The surface this binder covers, on a RelE/ParE family toxin of a type II toxin-antitoxin system, consists mainly of an exposed β-strand edge and the helices beside it. The binder is a 64-residue miniprotein that lays its second strand along that edge and rests its first helix against the target's helices.

Target sequence: MRDTWQIEIEPEVRQWLALLSDPHYDKAERAADMLAAQPTTLGEPYSRHLGGKLRELRFTMDGNAVRITYWLAPERRIVFLTVFRKTRQREGAEVERAQHAQKACEADHGRAEHSYDRTEEESS

Starting binder sequence: MFFFNDKGNPVIFADAPPEERRAIHRFLKFRRRMHEQGYGHLPDREILRRFRIVDARRRARNGQ

Here is the predicted structure of the unmutated complex.
Amino acid sequence: MRDTWQIEIEPEVRQWLALLSDPHYDKAERAADMLAAQPTTLGEPYSRHLGGKLRELRFTMDGNAVRITYWLAPERRIVFLTVFRKTRQREGAEVERAQHAQKACEADHGRAEHSYDRTEEESS
Amino acid sequence: MFFFNDKGNPVIFADAPPEERRAIHRFLKFRRRMHEQGYGHLPDREILRRFRIVDARRRARNGQ
């Protein structure tokens, strides 16, 4: 259990996921599951290095090319940072934005601290 | 099982069953609706507590 990777979802990706229909979420989940099964080795066509510690998860949703950027953080964490639809015009700007997000995330997570909250089951 | 880290981001174990991962989606939609209804000031821990009650009832109805 302690060797298991964790998936952490930053606010941009969280907000995007909340807008998805169930079938669209299933596509995103399938891609995330593939990544979770082989976080360090997942490659083309499902994942791509973007420079530094930044990577992108790649999948199609409703005919659109979708990218979720992520990095593999200390303590076996997969951190989903940003999400965008790939277009030819703004790809460089999206990569640059994701690089900023990765560096901000790393600065915040340098202490490697987690809050743990478990709901107790009531038997009444 | 999922929890919130000290930044307030949801976290789930990568080997969690698919149903637990789908519950995150239902939670995120529930949280969005709570915010739309004026409950955006509630901490995520309280929204999660309420979600778990509602979601347990949903599962009981669908399991029959």

All structures and binding outcomes described here come from computation, and none has been measured. Each round makes a variant of the reference, meaning the best design so far, and is ranked against it. Mutations always refer to the binder.

## Round 1: H25R

H25R is predicted to weaken binding. In the binder's first helix, H25 hydrogen bonds to the backbone of target L17 and L20 and lies against target Y25. With arginine, the binder cannot be placed reliably on the target. A compact ring may suit this spot better than a long, flexible chain, and the starting design remains the reference.

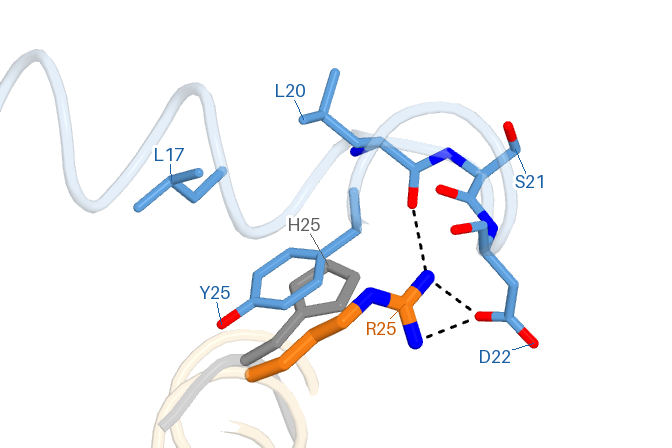
H25R near target L17, L20, D22 and Y25, with the old side chain in gray, the new one in orange and target residues in blue. Dashes in these pictures mark polar contacts in a single prediction; the text goes by what most predictions agree on, which may be fewer bonds.

## Round 2: R21P

Predicted binding is far weaker with R21P. Binder R21, also in the first helix, forms a salt bridge with target D33 and a hydrogen bond involving backbone with target Y25. The variant has no dependable bound structure. Proline removes the positive charge and constrains the helix backbone, and either could be responsible. R21 stays.

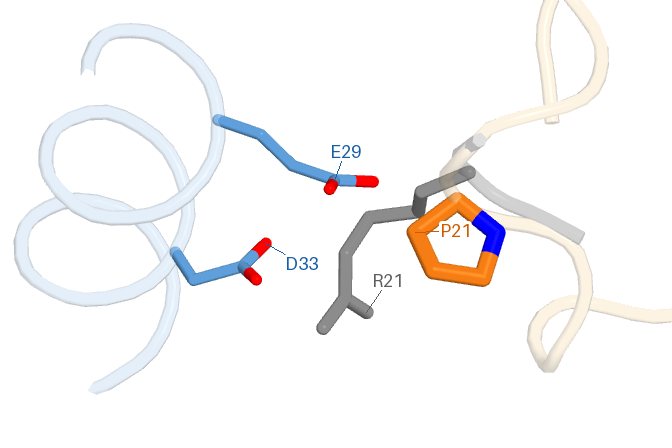
R21P beside target E29 and D33.

## Round 3: D15L

D15L is expected to hurt. Binder D15 sits in the loop after the second strand, where it touches and hydrogen bonds to target T4. Leucine's side chain cannot make that bond, which may explain the loss, although the variant's placement is too uncertain to tell. The reference keeps aspartate.

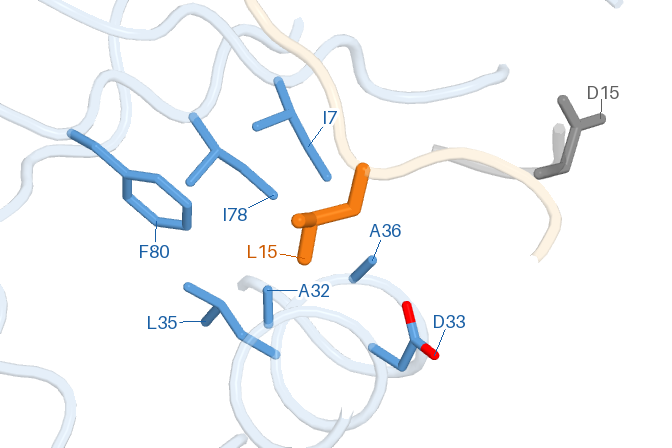
D15L, with the variant laid onto the reference pose, near target I7, D33, L35 and A36.

## Round 4: K29N+R32V

K29N+R32V leaves predicted binding about where it was. In the reference's first helix, K29 touches target A18 and forms a salt bridge with target D22, while R32 lies over target A18 and L19. Asparagine trades the lysine's contacts for a hydrogen bond to the backbone of target A18, and valine only grazes that residue. Either the original contacts contribute little or the changes offset each other. Neither mutation is kept.

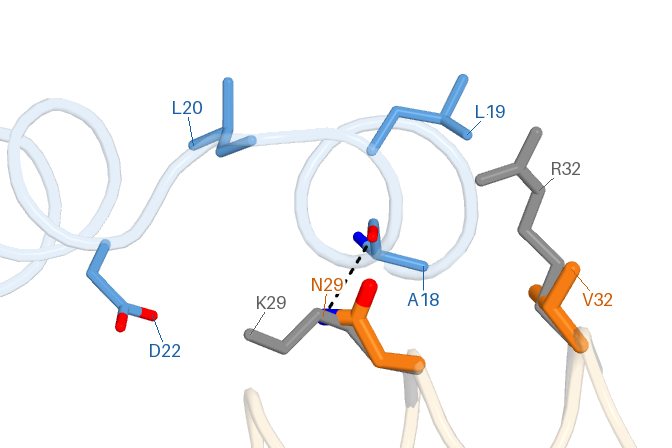
K29N+R32V alongside target A18, L19, L20 and D22.

## Round 5: L28A

L28A is computed to be roughly neutral. Binder L28 points from the first helix toward target R14, L17 and A18, whereas alanine reaches only A18. The extra nonpolar contact made by leucine therefore seems dispensable here. With nothing gained, L28 remains.

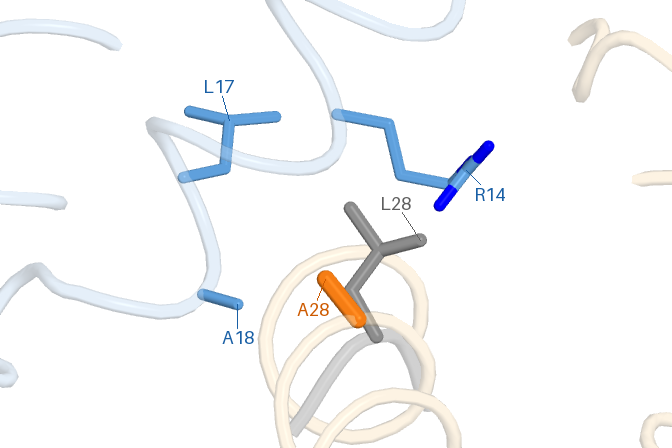
L28A facing target R14, L17 and A18.

## Round 6: R31W

R31W is predicted to strengthen binding. Binder R31, in the first helix, holds a positive charge close to that of target R14. Tryptophan removes the charge and rests against target R14 and Q15. Relief of repulsion and the packing of a broad ring against long side chains probably both contribute. Elsewhere, binder H25 gains a hydrogen bond to target D22, and binder A14 loses touch with target A36. This variant becomes the reference.

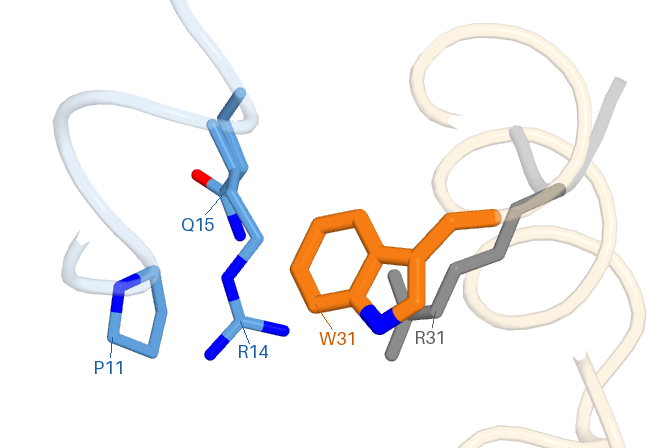
R31W next to target P11, R14 and Q15.

## Round 7: K7R

K7R is expected to help. In the loop between the binder's strands, lysine forms a salt bridge with target E10. Arginine instead lies against target H109 and hydrogen bonds to it, while binder H25 settles against target D22. Since the charge is unchanged, the gain may come from arginine's longer reach and its flat, hydrogen-bonding tip. R7 joins W31 in the reference.

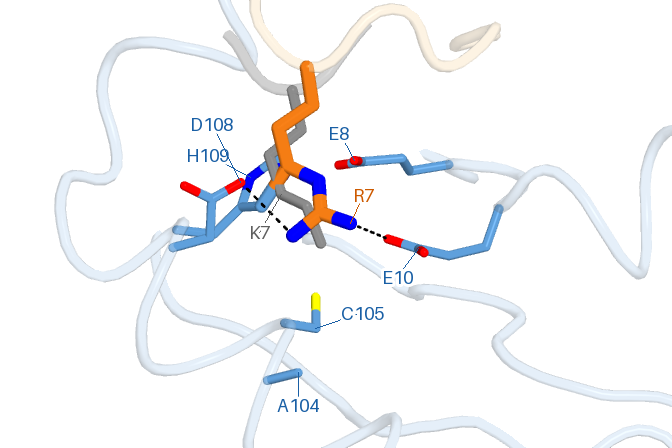
K7R among target E8, E10, D108 and H109.

## Round 8: W31R

W31R is computed to be unfavorable. Restoring arginine gives up the ring's contacts with target R14 and Q15 and again sets like charges side by side. Binder H25 also loses its contacts with target D22, and binder P10 no longer packs against target I9. This supports the reading of round 6 from the opposite direction, and W31 is retained.

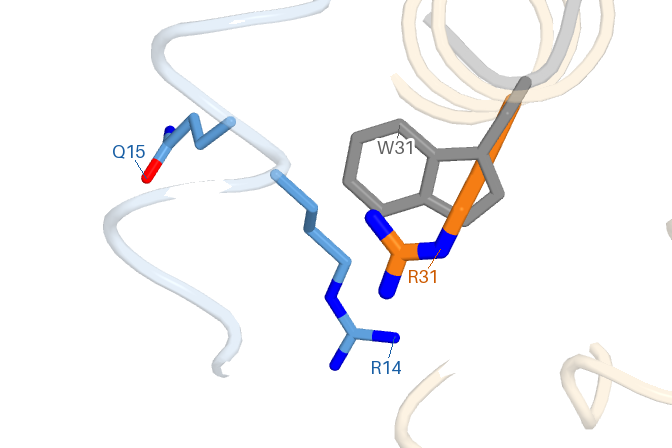
W31R beside target R14 and Q15.

## Round 9: H25R

H25R, now made on the reference carrying R7 and W31, gives weaker predicted binding. Histidine here hydrogen bonds to target D22 and the backbone of target L20, and touches target D22 and Y25. Arginine keeps the L20 and Y25 contacts, reaches the backbone of target L17 and forms a salt bridge with target D22.

Those local contacts look reasonable and do not explain the result. Farther off, binder L28 gains contact with target Y25 and binder R7 loses its hydrogen bond to target H109, a loss that may play a part. H25 stays.

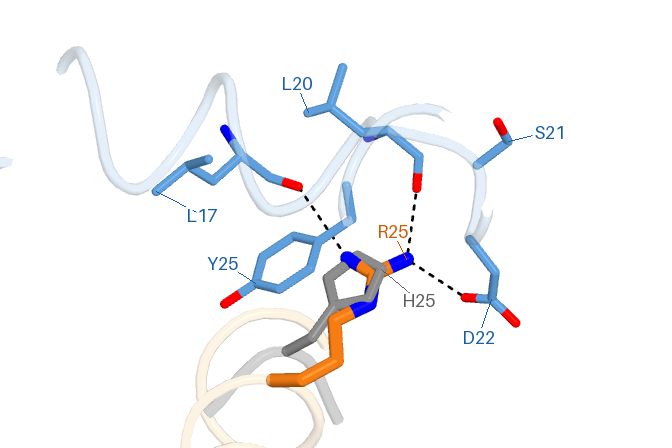
H25R with target L17, L20, D22 and Y25.

## Round 10: R21K

Predicted binding is stronger with R21K. In this reference, binder R21 forms salt bridges with target E29 and D33 and has its backbone hydrogen bond with target Y25. Lysine still lies against target E29 but keeps only the salt bridge to D33, and binder R7 stops packing against target H109. The contacts offer no clear reason for the gain, though the smaller charged group may fit more easily. K21 is carried forward.

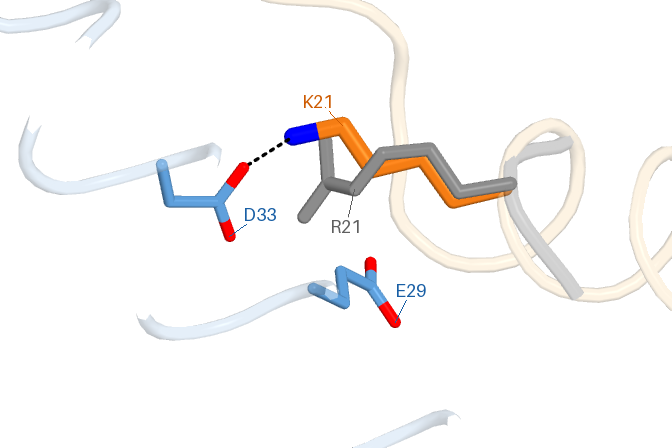
R21K opposite target E29 and D33.

## Round 11: A14F+L28K

A14F+L28K is expected to hurt badly. Binder A14, just past the second strand, touches target W5 and pairs with its backbone, while binder L28 contacts target R14, L17 and A18. No reliable complex emerges for the variant. Phenylalanine could crowd the backbone pairing, and lysine brings a positive charge toward target R14, but this round cannot separate the two. Both are dropped.

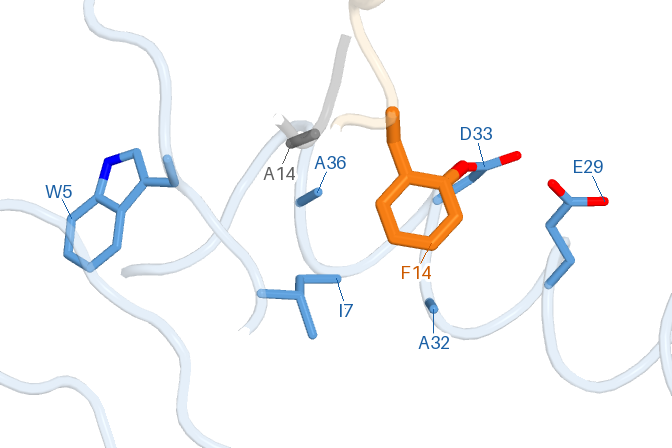
A14F near target W5, I7, A32 and A36.

## Round 12: R32I

R32I makes little difference to predicted binding. Isoleucine keeps the arginine's contact with target A18 but loses target L19, and binder R7 picks up a salt bridge with target D108. Together with round 4, this suggests that binder position 32 does not depend on a charge. The reference keeps R32.

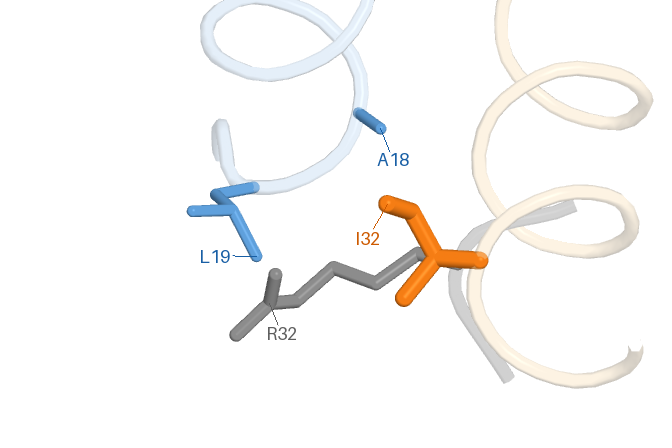
R32I beside target A18 and L19.

## Round 13: N5R+D15T

N5R+D15T is computed to be strongly unfavorable. In the binder's first strand, N5 hydrogen bonds to target E8. Arginine turns this into a salt bridge but also approaches the positive target R77. At binder position 15, contact with target T4 gives way to a hydrogen bond from threonine to the backbone of target W5.

The whole binder shifts, and its R7 and N9 lose their polar links to target E8, although its first helix gains some packing. Neither mutation can be singled out as the cause, and neither is kept.

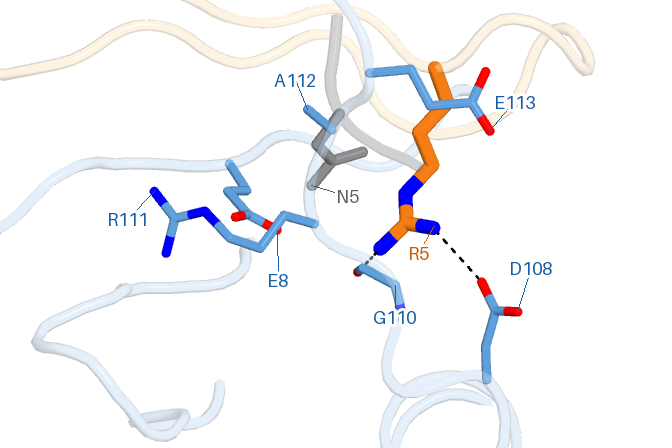
N5R, with the reference binder laid onto the new pose, near target E8, D108, A112 and E113.

## Round 14: L28W

L28W is predicted to weaken binding greatly. Tryptophan keeps leucine's contact with target R14 but leaves target L17 and A18 for target Y25, which it touches and hydrogen bonds to. Binder H25 meanwhile loses its bond to the backbone of target L20. The ring is probably too large for the space between the helices, so L28 is retained.

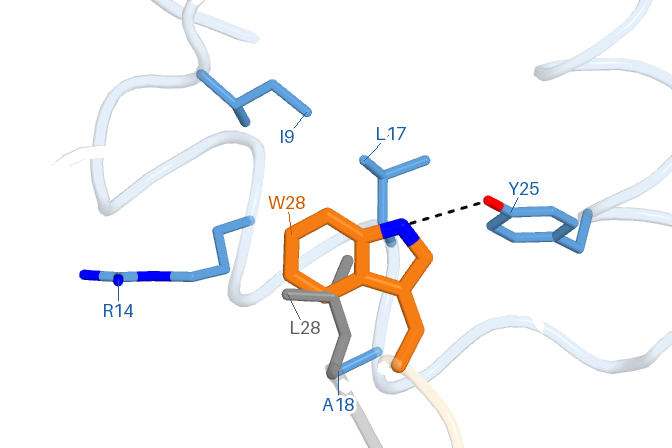
L28W among target I9, R14, L17, A18 and Y25.

## Round 15: L28Y

With L28Y, predicted binding is much weaker. Tyrosine keeps all of leucine's partners and adds target I9 and Y25. However, binder G8 loses its backbone hydrogen bond to target R14, and binder N9 loses its hold on target E8. A bulky ring here seems to gain local contact by disturbing other parts of the interface, which is consistent with the tolerance of alanine. The reference is unchanged.

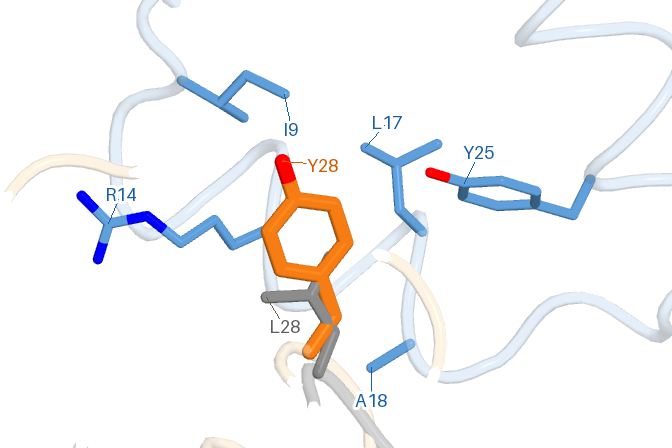
L28Y surrounded by target I9, R14, L17, A18 and Y25.

## Round 16: G8Q+K21N

G8Q+K21N is expected to hurt severely. Binder G8 begins the second strand and hydrogen bonds through its backbone to target R14, while binder K21 touches target E29 and pairs with target D33. The variant's position on the target is uncertain. Adding a side chain at the glycine and removing the charge that faces the acidic pair are both plausible causes. Neither mutation is carried forward.

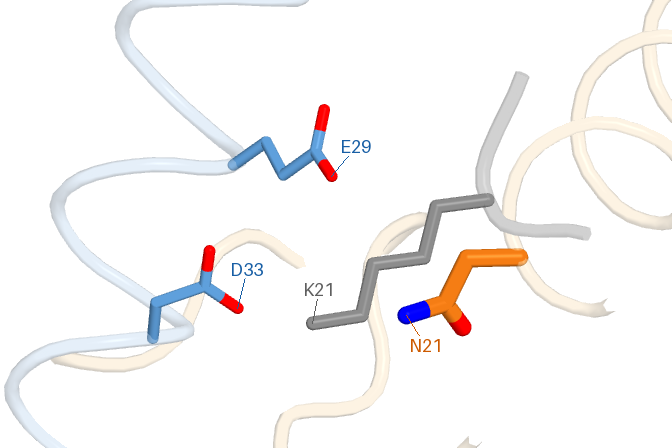
K21N, with the variant laid onto the reference pose, near target E29 and D33.

## Round 17: L28K

L28K alone is computed to be highly unfavorable. Leucine lies against target R14, L17 and A18, and with lysine the prediction yields no trustworthy arrangement. The likely problem is a positive charge in a largely nonpolar space beside an arginine. L28K could thus account for round 11, leaving the effect of A14F unknown. L28 stays.

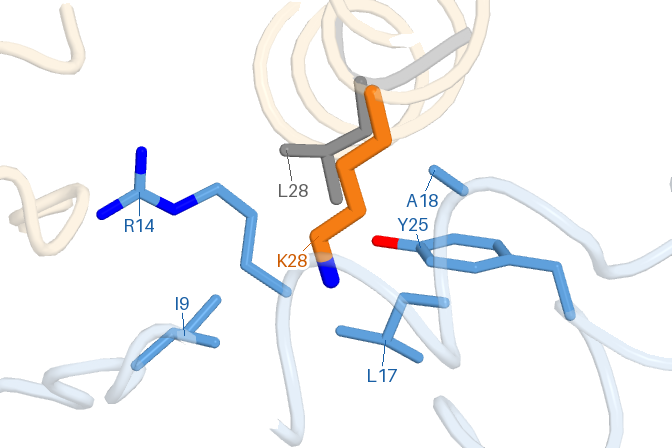
L28K, with the variant laid onto the reference pose, among target R14, L17, A18 and Y25.

## Round 18: G8E

G8E is predicted to weaken binding sharply. The glycine's backbone hydrogen bond to target R14 disappears, and glutamate finds no lasting partner. Binder N9 loses packing against target I9 and E10, and binder P10 loses its backbone pairing with target I9, although binder R7 regains contact with target H109.

Glycine can adopt backbone angles that are difficult for other residues, so replacing it may distort the start of the strand. The same could apply to G8Q in round 16. G8 is kept.

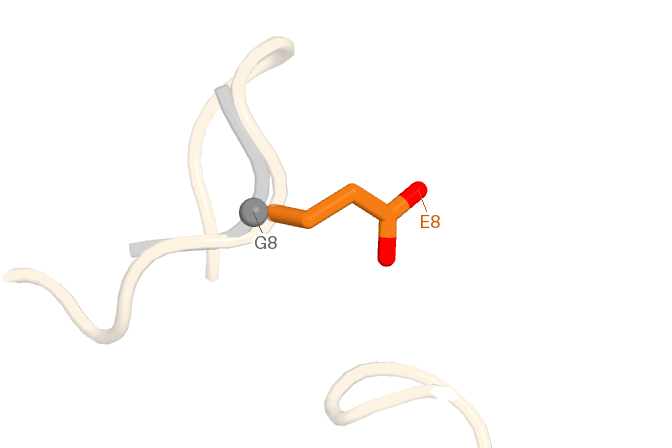
G8E, with no target residue close enough to be drawn.

## Round 19: F3Y+P10L

F3Y+P10L is computed to be favorable. In the reference's first strand, F3 has no persistent target contact, and tyrosine only brushes target Q6. In the second strand, leucine preserves proline's backbone pairing with target I9 and its packing against target I9 and R14.

Most of the change occurs elsewhere. Binder F4, L28 and W31 gain contact with target R14, Y25 and A18, respectively. Hydrogen bonds from binder G8 to target R14 and from binder N9 to target E10 are lost, as is the contact of binder V11 with target E8. Better overall packing may explain the gain, but it cannot be assigned to either mutation alone. Both enter the reference.

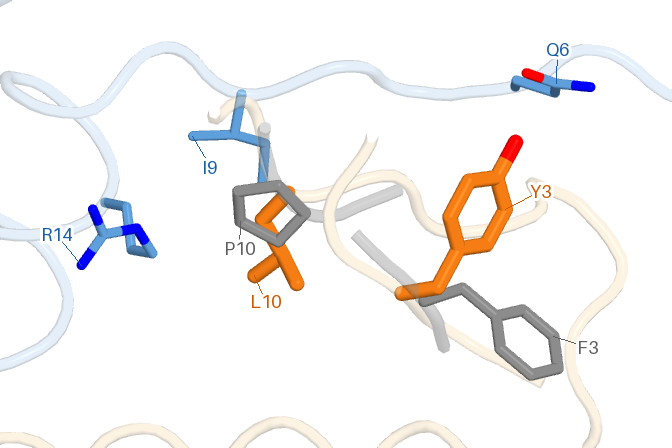
F3Y+P10L with target Q6, I9 and R14.

## What this target wants

The best design of the series carries F3Y+K7R+P10L+R21K+R31W. Its predicted binding is far stronger than that of the start, and its interface is modelled with confidence.

Final binder sequence: MFYFNDRGNLVIFADAPPEEKRAIHRFLKFWRRMHEQGYGHLPDREILRRFRIVDARRRARNGQ

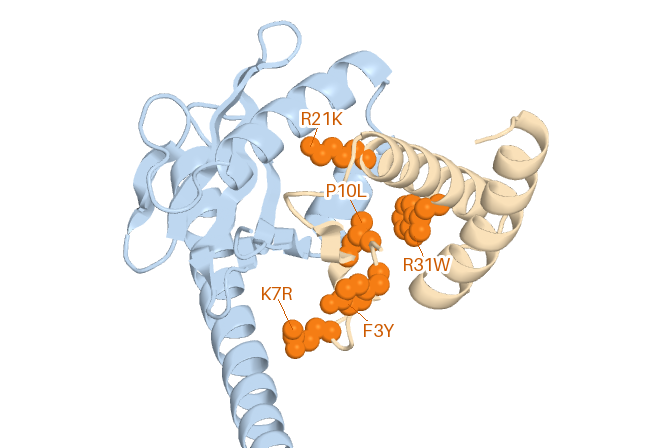
The whole final complex, with the target in pale blue, the binder in pale orange and side chains that differ from the start as orange spheres.

The predictions favor a binder that pairs with the target's strand edge, here through the backbones of binder L10, I12 and A14 against target I9, I7 and W5. Around that strand, they prefer arginine to lysine at binder position 7, glycine at 8, and aspartate at 15, which in the final complex meets target R2 and T4. Binder Y3 and L10 are supported only as a pair.

Along the binder's first helix, they favor lysine at 21 opposite target D33, histidine at 25 against target D22 and Y25, and tryptophan at 31 over target R14 and Q15. Binder position 28 suits a small or medium nonpolar side chain such as alanine or leucine, while positions 29 and 32 appear more forgiving.

The binder changes to avoid, by these predictions, are a positive charge at 28 or 31 near target R14, a large aromatic ring at 28, arginine at 25, proline at 21, leucine at 15 and glutamate in place of the glycine at 8.